The site on this target, an adhesin biosynthesis transcription regulatory family protein from Escherichia coli, poses a mixed chemical problem. Its helices carry charged, amide and hydrophobic side chains close together, while the neighbouring loops expose backbone at glycines and serines. A binder has to cover the greasy parts without leaving the polar groups unpaired.

Target sequence: MVYNEIKTLPWDYYDRAGSMSHEHFMFLISLSAINSKKVIHALEGYFVHGLSRKEICMQYDISQGYLSISLRKIKKVNHAISNLVHFYIKASCKDVDNLT

The starting design was an antibody Fv: VH: DVQLQESGPSLVKPSQTLSLTCSVTGDSVTNTAWSWIRKFPGNRLEYMGYVKSNGNAVYNPSLKSRISITRDTSKNQYYLDLNSVTTEDTATYYCANGVLVYWGQGTLVTVSA VL: DIVLTQSPATLSVTPGNSVSLSCRASQSIDDALHWYQQKSHESPRLLIKAASTRESGIPSRFSGSGSGTDFTLSINSVETEDFGMYFCQQFETQIYTFGGGTKLEIK

Here is the predicted structure of the unmutated complex.
């Protein structure tokens, strides 16, 4: 085998609990309109620490509905960035030029 | 209700590996993060680390070269391995959920020659 | 690490009187602090979450206050079942830390 196989992640991999590094999460926060430290810590509990939604609502005193809205905001930012990656990554093969 | 139960040896010799099991009922080990905590003689508590819902672990830096936290999703268990123990590792070891609401009963592990 | 300093180390009280237990954080942790009770031969029990919110099933004589660096657990009219150890725990950082504890004992 000549190539190192590149394993692609599922499209919803980073939607899952505990999926992100702290650095990845904080970049997404910086691109969002979320400014509440309490909400940011709740979202970090989900995306970085892999806590359940029930445990997050208990620890940070946040409703399930508000948590769902907040999670969706970060998922949307991440998906938007994921969809833009091909505009910024240039490879030295012919197939890349068809994306522009 | 979530219940946790620690199991493992109560006596470990210095330089050996301390290995404990936490059996979880009432929830899945894949549903949240799961913690290990210990209480030293003299009532000092130390958070040792946790395994995330995705199976990756995070460790207290004070232990990082010696500690491993893993899980077995088919048995609904997670594990603590602490290498190269000394008498200073004598403590009561607790397993707990990610936000420390549900705790096991604790197991005393004595490290002695 | 965030260091939590509890005082006093031991508090002697006659049942029926009220007490306050102190926890000080080495840096601001806003309200990211839990209070636990641990009686002899038992595991810790969550009393107060996020500095001031009483956990379900905890008697109303327990209350928490404070934010930032200074936190207080108050017990109004101490009962005999309240004697034991009390710990604060911060959840501001990824690796939690605990205070050294306050022993509440009968005077």
């Amino acid at each position: 085998m000549v190539y190192n196989e590149i394993k692609t992640l599922p499209w919803d991999y980073y939607d899952r609990a505990g999926s992100m590094s702290h650095e990845h999460f904080m970049f997404l926060i910086s691109l969002s309109a979320i400014n509440s430290k309490k909400v940011i810590h709740a979202l970090e509990g989900y995306f970085v620490h892999g806590l359940s939604r029930k445990e997050i609502c208990m620890q940070y005193d946040i409703s399930q509905g508000y948590l769902s809205i907040s999670l969706r905001k970060i998922k949307k930012v991440n998906h938007a960035i994921s969809n833009l990656v091909h505009f910024y990554i240039k490879a030295s093969c012919k197939d890349v030029d068809n994306l522009t | 209700d979530v219940q946790l139960q620690e199991s493992g040896p109560s006596l470990v010799k210095p330089s050996q590996t301390l290995s404990l099991t936490c059996s979880v009922t009432g929830d899945s080990v894949t549903n949240t993060a799961w913690s290990w905590i210990r209480k030293f003689p003299g009532n000092r508590l130390e958070y040792m680390g946790y395994v995330k819902s995705n199976g990756n672990a995070v460790y207290n830096p004070s232990l990082k070269s010696r500690i491993s936290i893993t899980r077995d999703t088919s048995k609904n268990q997670y594990y603590l391995d602490l290498n190269s123990v000394t008498t200073e590792d004598t403590a009561t070891y607790y397993c707990a959920n990610g936000v420390l609401v549900y705790w096991g009963q604790g197991t005393l592990v004595t490290v002695s020659a | 690490d965030i260091v939590l300093t509890q005082s006093p180390a031991t508090l002697s009280v006659t049942p029926g009187n009220s007490v306050s237990l102190s926890c000080r954080a080495s840096q601001s942790i806003d309200d990211a602090l839990h209070w636990y009770q641990q009686k002899s031969h038992e595991s810790p029990r969550l009393l107060i979450k996020a500095a001031s919110t009483r956990e379900s099933g905890i008697p109303s004589r327990f209350s928490g206050s404070g934010s930032g660096t200074d936190f207080t657990l108050s017990i109004n009219s101490v009962e005999t079942e309240d004697f034991g150890m009390y710990f604060c725990q911060q959840f501001e950082t990824q690796i939690y830390t605990f205070g050294g504890g306050t022993k509440l004992e009968i005077k």

Numbering runs sequentially along each chain, without an antibody numbering scheme. Binder residues are marked VH or VL, and unmarked residues belong to the target. Every structure and binding outcome described here was computed, and none was measured.

In the starting model, VH CDR-H2 lay against the loops around Gly18 and Gly50, and VH Thr32 and VH Asn97 hydrogen-bonded to Glu55. VH Val99 rested on Leu51, Glu55, Met58 and Gln59, while VL reached Lys37, His41, His49 and the stretch from Met58 to Tyr60. This design was the initial running best.

The first mutant combined VH S53R/VL F91S, and its predicted hold on the target was far looser. VH Ser53 had hydrogen-bonded to the backbone of Ala17 and Gly50, and VL Phe91 had lain against Gln59 and Tyr60. The mutant could not be docked with confidence. A long cation beside the loops or the loss of an aromatic face could each have been responsible.

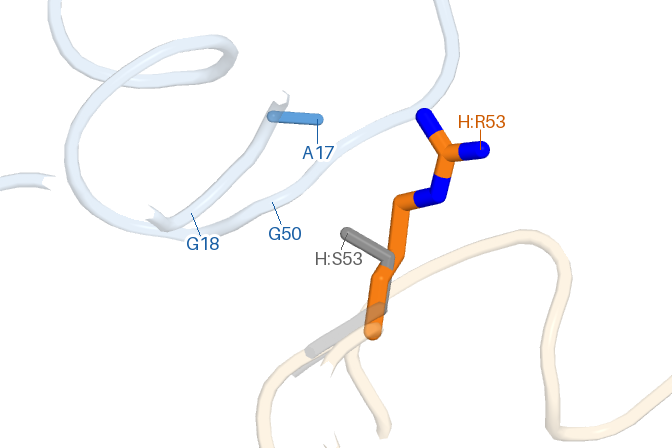
VH S53R is shown with target Ala17, Gly18 and Gly50, with the old side chain gray, the new one orange and the target's residues blue. Throughout, dashed lines are the polar contacts of just the one model drawn; the text counts only contacts that most of the models share.

Once VH N31H/V101S was introduced, predicted binding became neither tighter nor weaker. VH His31 settled against Ser52, which the asparagine had only grazed, but VH Ser101 gave up most of the valine's contact with Met58. CDR-H2 also gained hydrogen bonds to the backbone of Gly18 and Gly50. Gains and losses may have cancelled, and the changes were not kept.

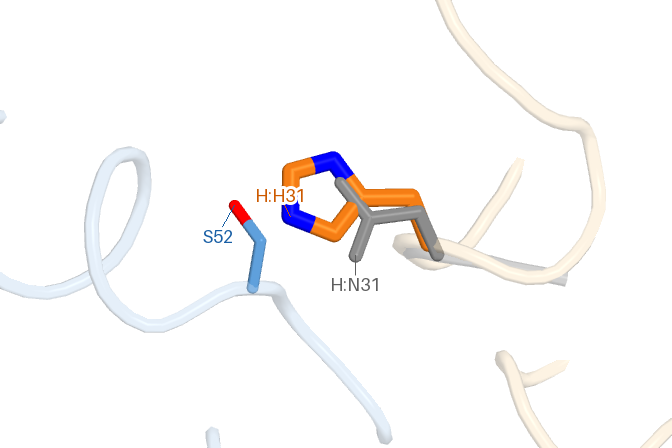
VH N31H is shown beside target Ser52.

The VH K52R/VL H34Q mutant, set against the running best, was a weaker binder in the prediction. VH Lys52 had lain along Gly18, Val48 and His49 and bonded to the Val48 backbone, while VL His34 had hydrogen-bonded to Gln59. No reliable pose emerged. Both replacements could still donate hydrogen bonds, which suggested that shape mattered at one or both positions.

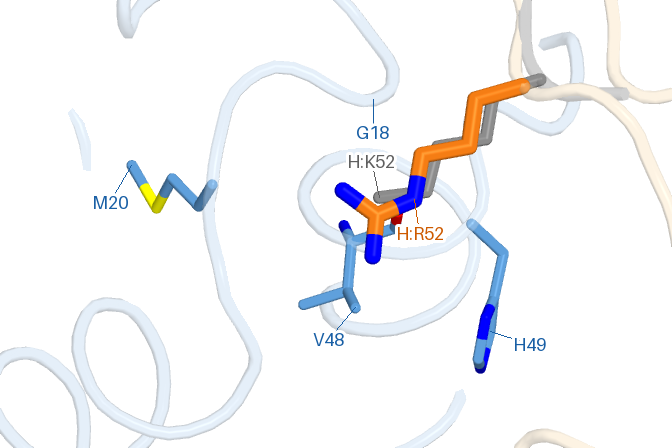
VH K52R is shown with target Gly18, Met20, Val48 and His49.

The predicted effect of VH S53L alone on affinity was strongly detrimental. Leucine had no hydroxyl to continue the serine's bonding to the backbone at Ala17 and Gly50, and the model found no dependable placement for the binder. In this background, CDR-H2 may have relied on that polar attachment or lacked room for a larger group.

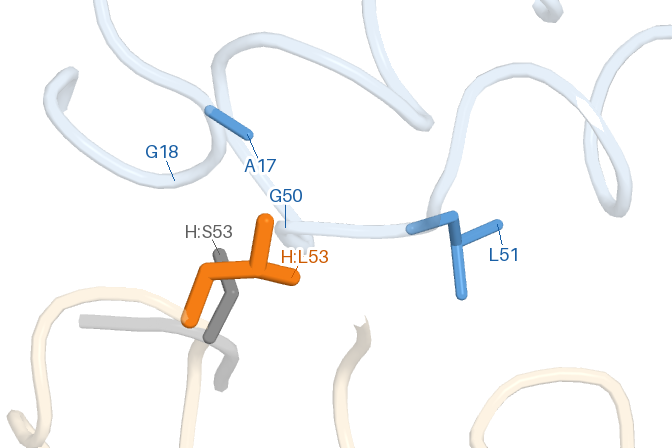
VH S53L is shown with target Ala17, Gly18, Gly50 and Leu51.

With VH N31S/V99I, the modelled hold on the target was tighter. VH Ser31 skimmed Ser52 as the asparagine had, and VH Ile99 met the same Leu51, Glu55, Met58 and Gln59 as the valine. Nearby, VH Asp27 no longer sat close to the like charge of Glu55, and VH Ser53 gained a backbone bond to Gly50 while losing its bond to Ala17. VL Lys49 came off Met58. Fuller packing or reduced repulsion may have helped, but neither change could be credited alone. Both were carried into the new running best.

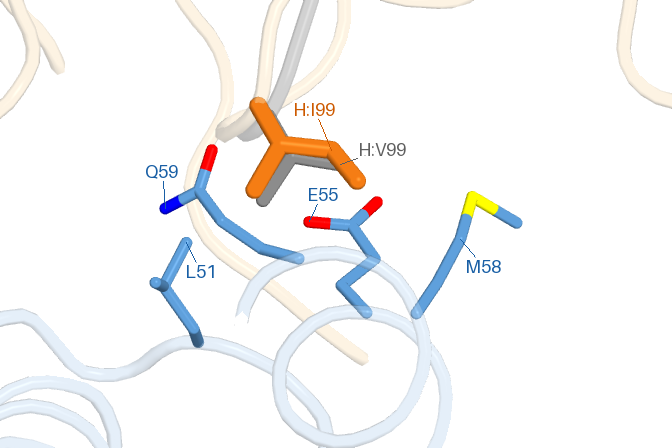
VH V99I is shown with target Leu51, Glu55, Met58 and Gln59.

Adding VL D30G/Q94E made the binder weaker in the prediction. VL Asp30 had formed a salt bridge with Lys37, whereas glycine made no lasting contact. VL Glu94 lay against His49 much as the glutamine had. The lost charge pair was the more visible explanation, although a cost from the new carboxylate could not be excluded.

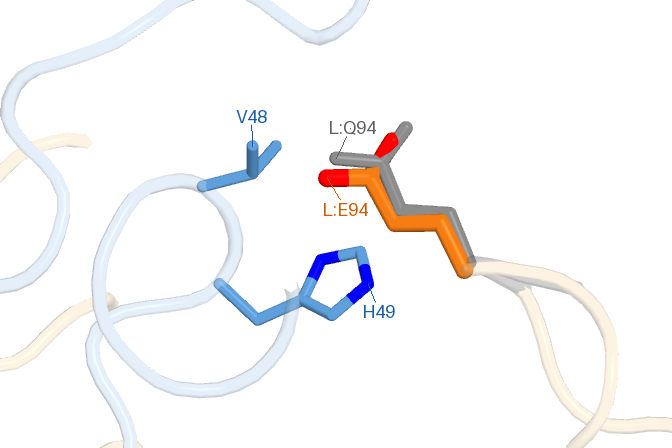
VL Q94E is shown with target Val48 and His49.

The VH I99L mutant was predicted to bind far more weakly than the running best. Isoleucine had fitted between Leu51 and the helix bearing Glu55, Met58 and Gln59, but its isomer yielded no trustworthy complex. Valine and isoleucine both branch at the beta carbon, and leucine branches one atom farther out. The site therefore appeared to select for shape as well as hydrophobicity.

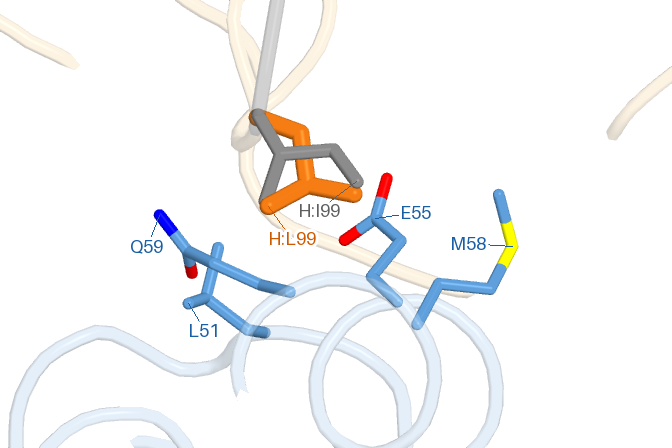
VH I99L is shown with target Leu51, Glu55, Met58 and Gln59.

For VH K52Q/I99E, the expected effect on affinity was severely detrimental. VH Lys52 had been bonding to the backbone of Gly18 and Val48, and glutamine offered less reach and no charge. Glutamate in place of VH Ile99 would have put an acid between hydrophobic side chains and next to Glu55. Either was a plausible cause, and the pose was too uncertain to distinguish them.

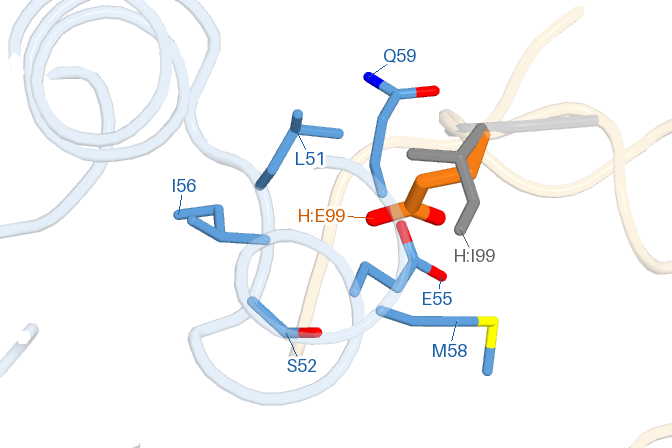
VH I99E, laid onto the earlier design's pose, is shown with target Leu51, Ser52, Glu55, Ile56, Met58 and Gln59.

The pair VH G98D/VL E92Q left the predicted hold far looser. In the running best, VH Gly98 had only brushed Leu51 and Glu55, and VL Glu92 had been at the fringe of His41. The mutant had no well-defined pose, and such light contacts explained little. Aspartate might have crowded the CDR-H3 loop or repelled Glu55, but it was not tested separately.

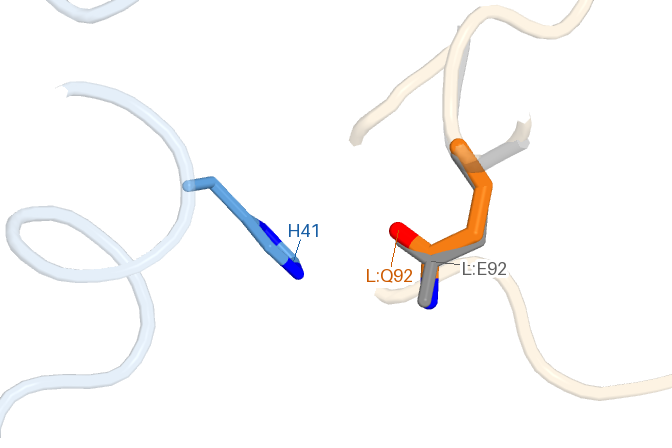
VL E92Q, laid onto the earlier design's pose, is shown with target His41.

Once VL H34S was introduced, the binder became weaker by prediction. The histidine had hydrogen-bonded to Gln59, and serine kept no steady contact with the target, probably because it was too short to reach. As a single change, this mutant gave direct support for keeping the histidine.

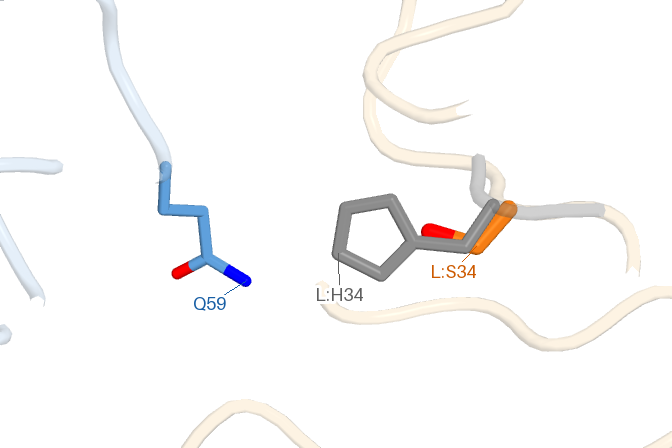
VL H34S is shown with target Gln59.

The VH T32Y/VL A32L mutant was computed to be a stronger binder than the running best. VH Tyr32 exchanged the threonine's hydrogen bonds to Ser52 and Glu55 for packing against Lys54 and Glu55, and VL Leu32 reached His41 where alanine had made no regular contact. VH Asp27 gained a salt bridge to Lys54, the VH Ser31 backbone bonded to Ser52, and VH Ala33 met Leu51. Hydrogen bonds from VH Ala33 to Gly50, VH Tyr50 to His49 and VH Asn54 to Gly18 were lost. The added surface apparently outweighed these losses, though the share of each change was unknown. This mutant became the running best.

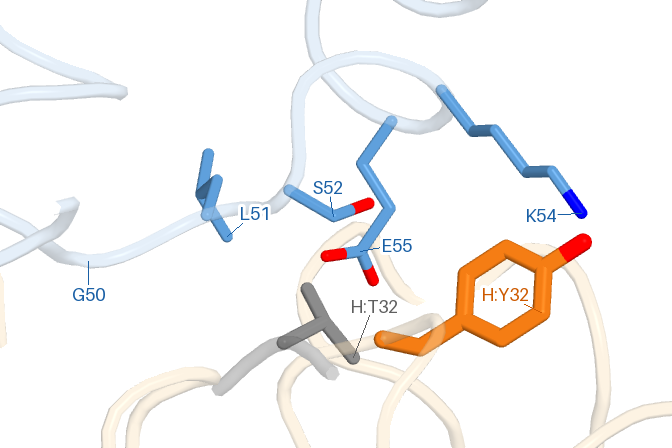
VH T32Y is shown with target Gly50, Leu51, Ser52, Lys54 and Glu55.

The reversion VH I99V had no clear expected effect on affinity. Valine kept Leu51, Glu55 and Gln59 but lost the isoleucine's contact with Met58 and its backbone bond to Glu55. Bonding to Gly18 passed from VH Lys52 to VH Asn54, and VL Asp30 lost a hydrogen bond to His41. Either beta-branched residue seemed adequate here, which cautioned against attributing the earlier gain to isoleucine alone. The running best retained VH Ile99.

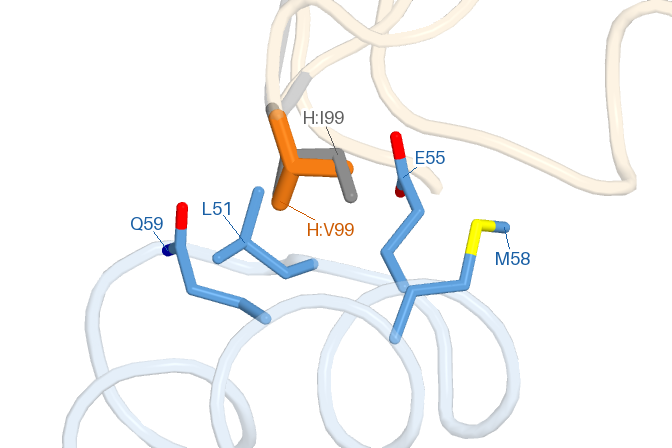
VH I99V is shown with target Leu51, Glu55, Met58 and Gln59.

With VH S31N/VL E55A, the modelled hold was neither tighter nor looser. VH residue 31 bonded to Ser52 through its backbone, which asparagine supplied as well as serine. At VL position 55, neither glutamate nor alanine engaged the target consistently. The contacts around Gly18 shifted a little, and neither change was adopted.

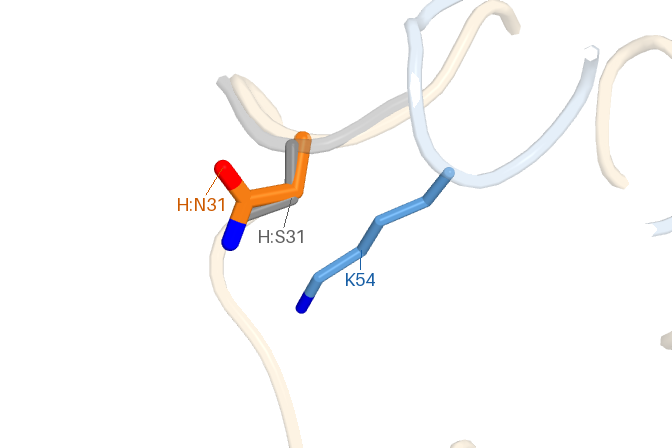
VH S31N is shown with target Lys54.

When VH S53L was introduced into the current running best, the binder became tighter in the prediction. The serine had already lost its bond to Ala17 and now lay against Ser52. Leucine gave up the side-chain bond to Gly50, kept the backbone-to-backbone one, and packed against both Ala17 and Ser52. The same change had been very damaging in the starting design, so the intervening changes had presumably reseated the loop to make hydrophobic bulk useful. This mutant became the running best.

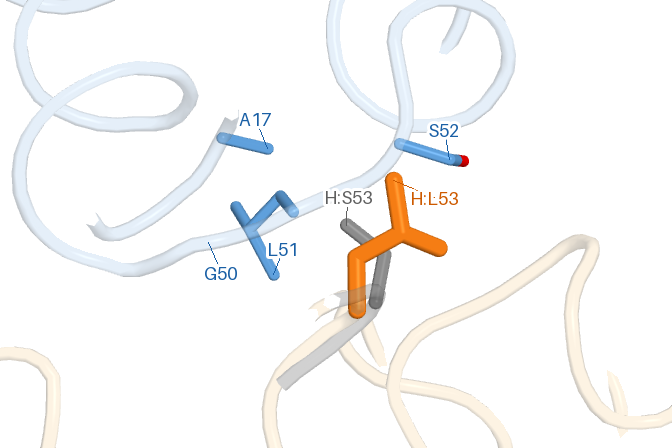
VH S53L is shown with target Ala17, Gly50, Leu51 and Ser52.

The VH D27N/VL F91I mutant was predicted to be about equivalent to the running best. VH Asp27 by then only grazed Lys54, and asparagine made no stable contact. VL Ile91 held on to Gln59 but not Tyr60, and the VH Ser31 bond to Ser52 disappeared. These contacts seemed dispensable, but the changes brought no advantage and were not kept.

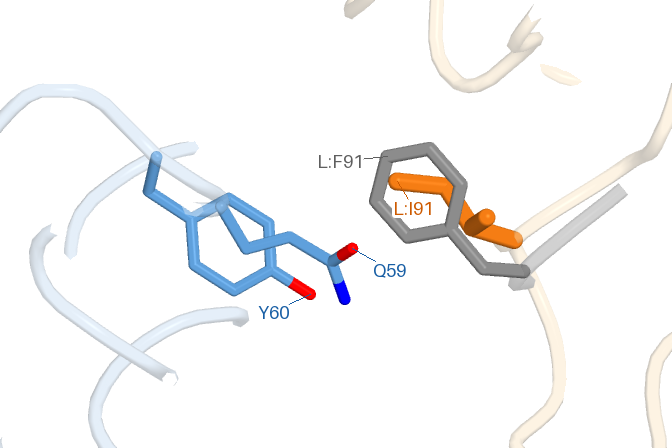
VL F91I is shown with target Gln59 and Tyr60.

The computed effect of VH A33K/VL K49N on affinity was strongly detrimental. VH Lys33 kept the alanine's contacts with Leu51 and Glu55 and also pressed against Gly50, while VH Leu53 lost its backbone bond to that glycine. VL Asn49 preserved the lysine's bond to the Met58 backbone but lost the salt bridge to Asp61. Crowding at the loop, the missing charge pair, or both could have explained the drop.

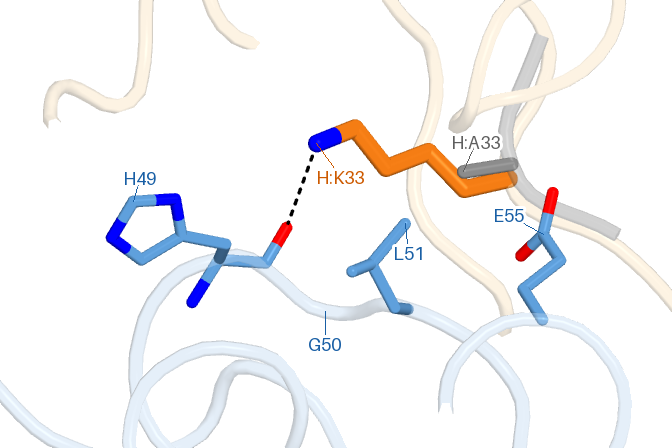
VH A33K is shown with target His49, Gly50, Leu51 and Glu55.

The best design overall carried VH N31S/T32Y/S53L/V99I and VL A32L. It had a confidently modelled interface and was predicted to bind far better than the start.

Final sequence: VH: DVQLQESGPSLVKPSQTLSLTCSVTGDSVTSYAWSWIRKFPGNRLEYMGYVKLNGNAVYNPSLKSRISITRDTSKNQYYLDLNSVTTEDTATYYCANGILVYWGQGTLVTVSA VL: DIVLTQSPATLSVTPGNSVSLSCRASQSIDDLLHWYQQKSHESPRLLIKAASTRESGIPSRFSGSGSGTDFTLSINSVETEDFGMYFCQQFETQIYTFGGGTKLEIK

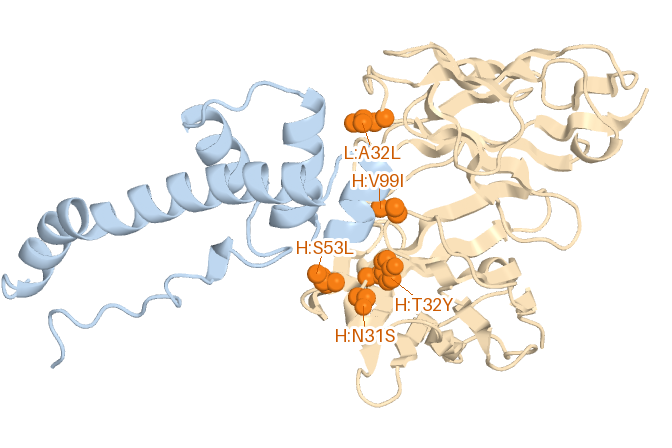
The whole final complex is shown with the target pale blue, the binder pale orange and the side chains that differ from the start as orange spheres.

For this target, the predictions favored a beta-branched hydrophobic residue at VH 99, against Leu51 and the Glu55 helix, and histidine at VL 34 to hydrogen-bond with Gln59. They favored tyrosine at VH 32 over Lys54 and Glu55 together with leucine at VL 32 on His41. Leucine at VH 53 was preferred only in the design that already had that pair and VH N31S/V99I. VH position 31 was permissive, and VL 91 accepted isoleucine as well as phenylalanine.

On the less direct evidence of paired changes, the predictions also favored keeping VH Lys52 on the loop backbones, VL Asp30 opposite Lys37, VL Lys49 opposite Asp61, and small residues at VH 33 and VH 98. They disfavored leucine at VH 99 and serine at VL 34, and probably acids in CDR-H3 near Glu55 and long cations at VH 33 or VH 53 beside Gly50.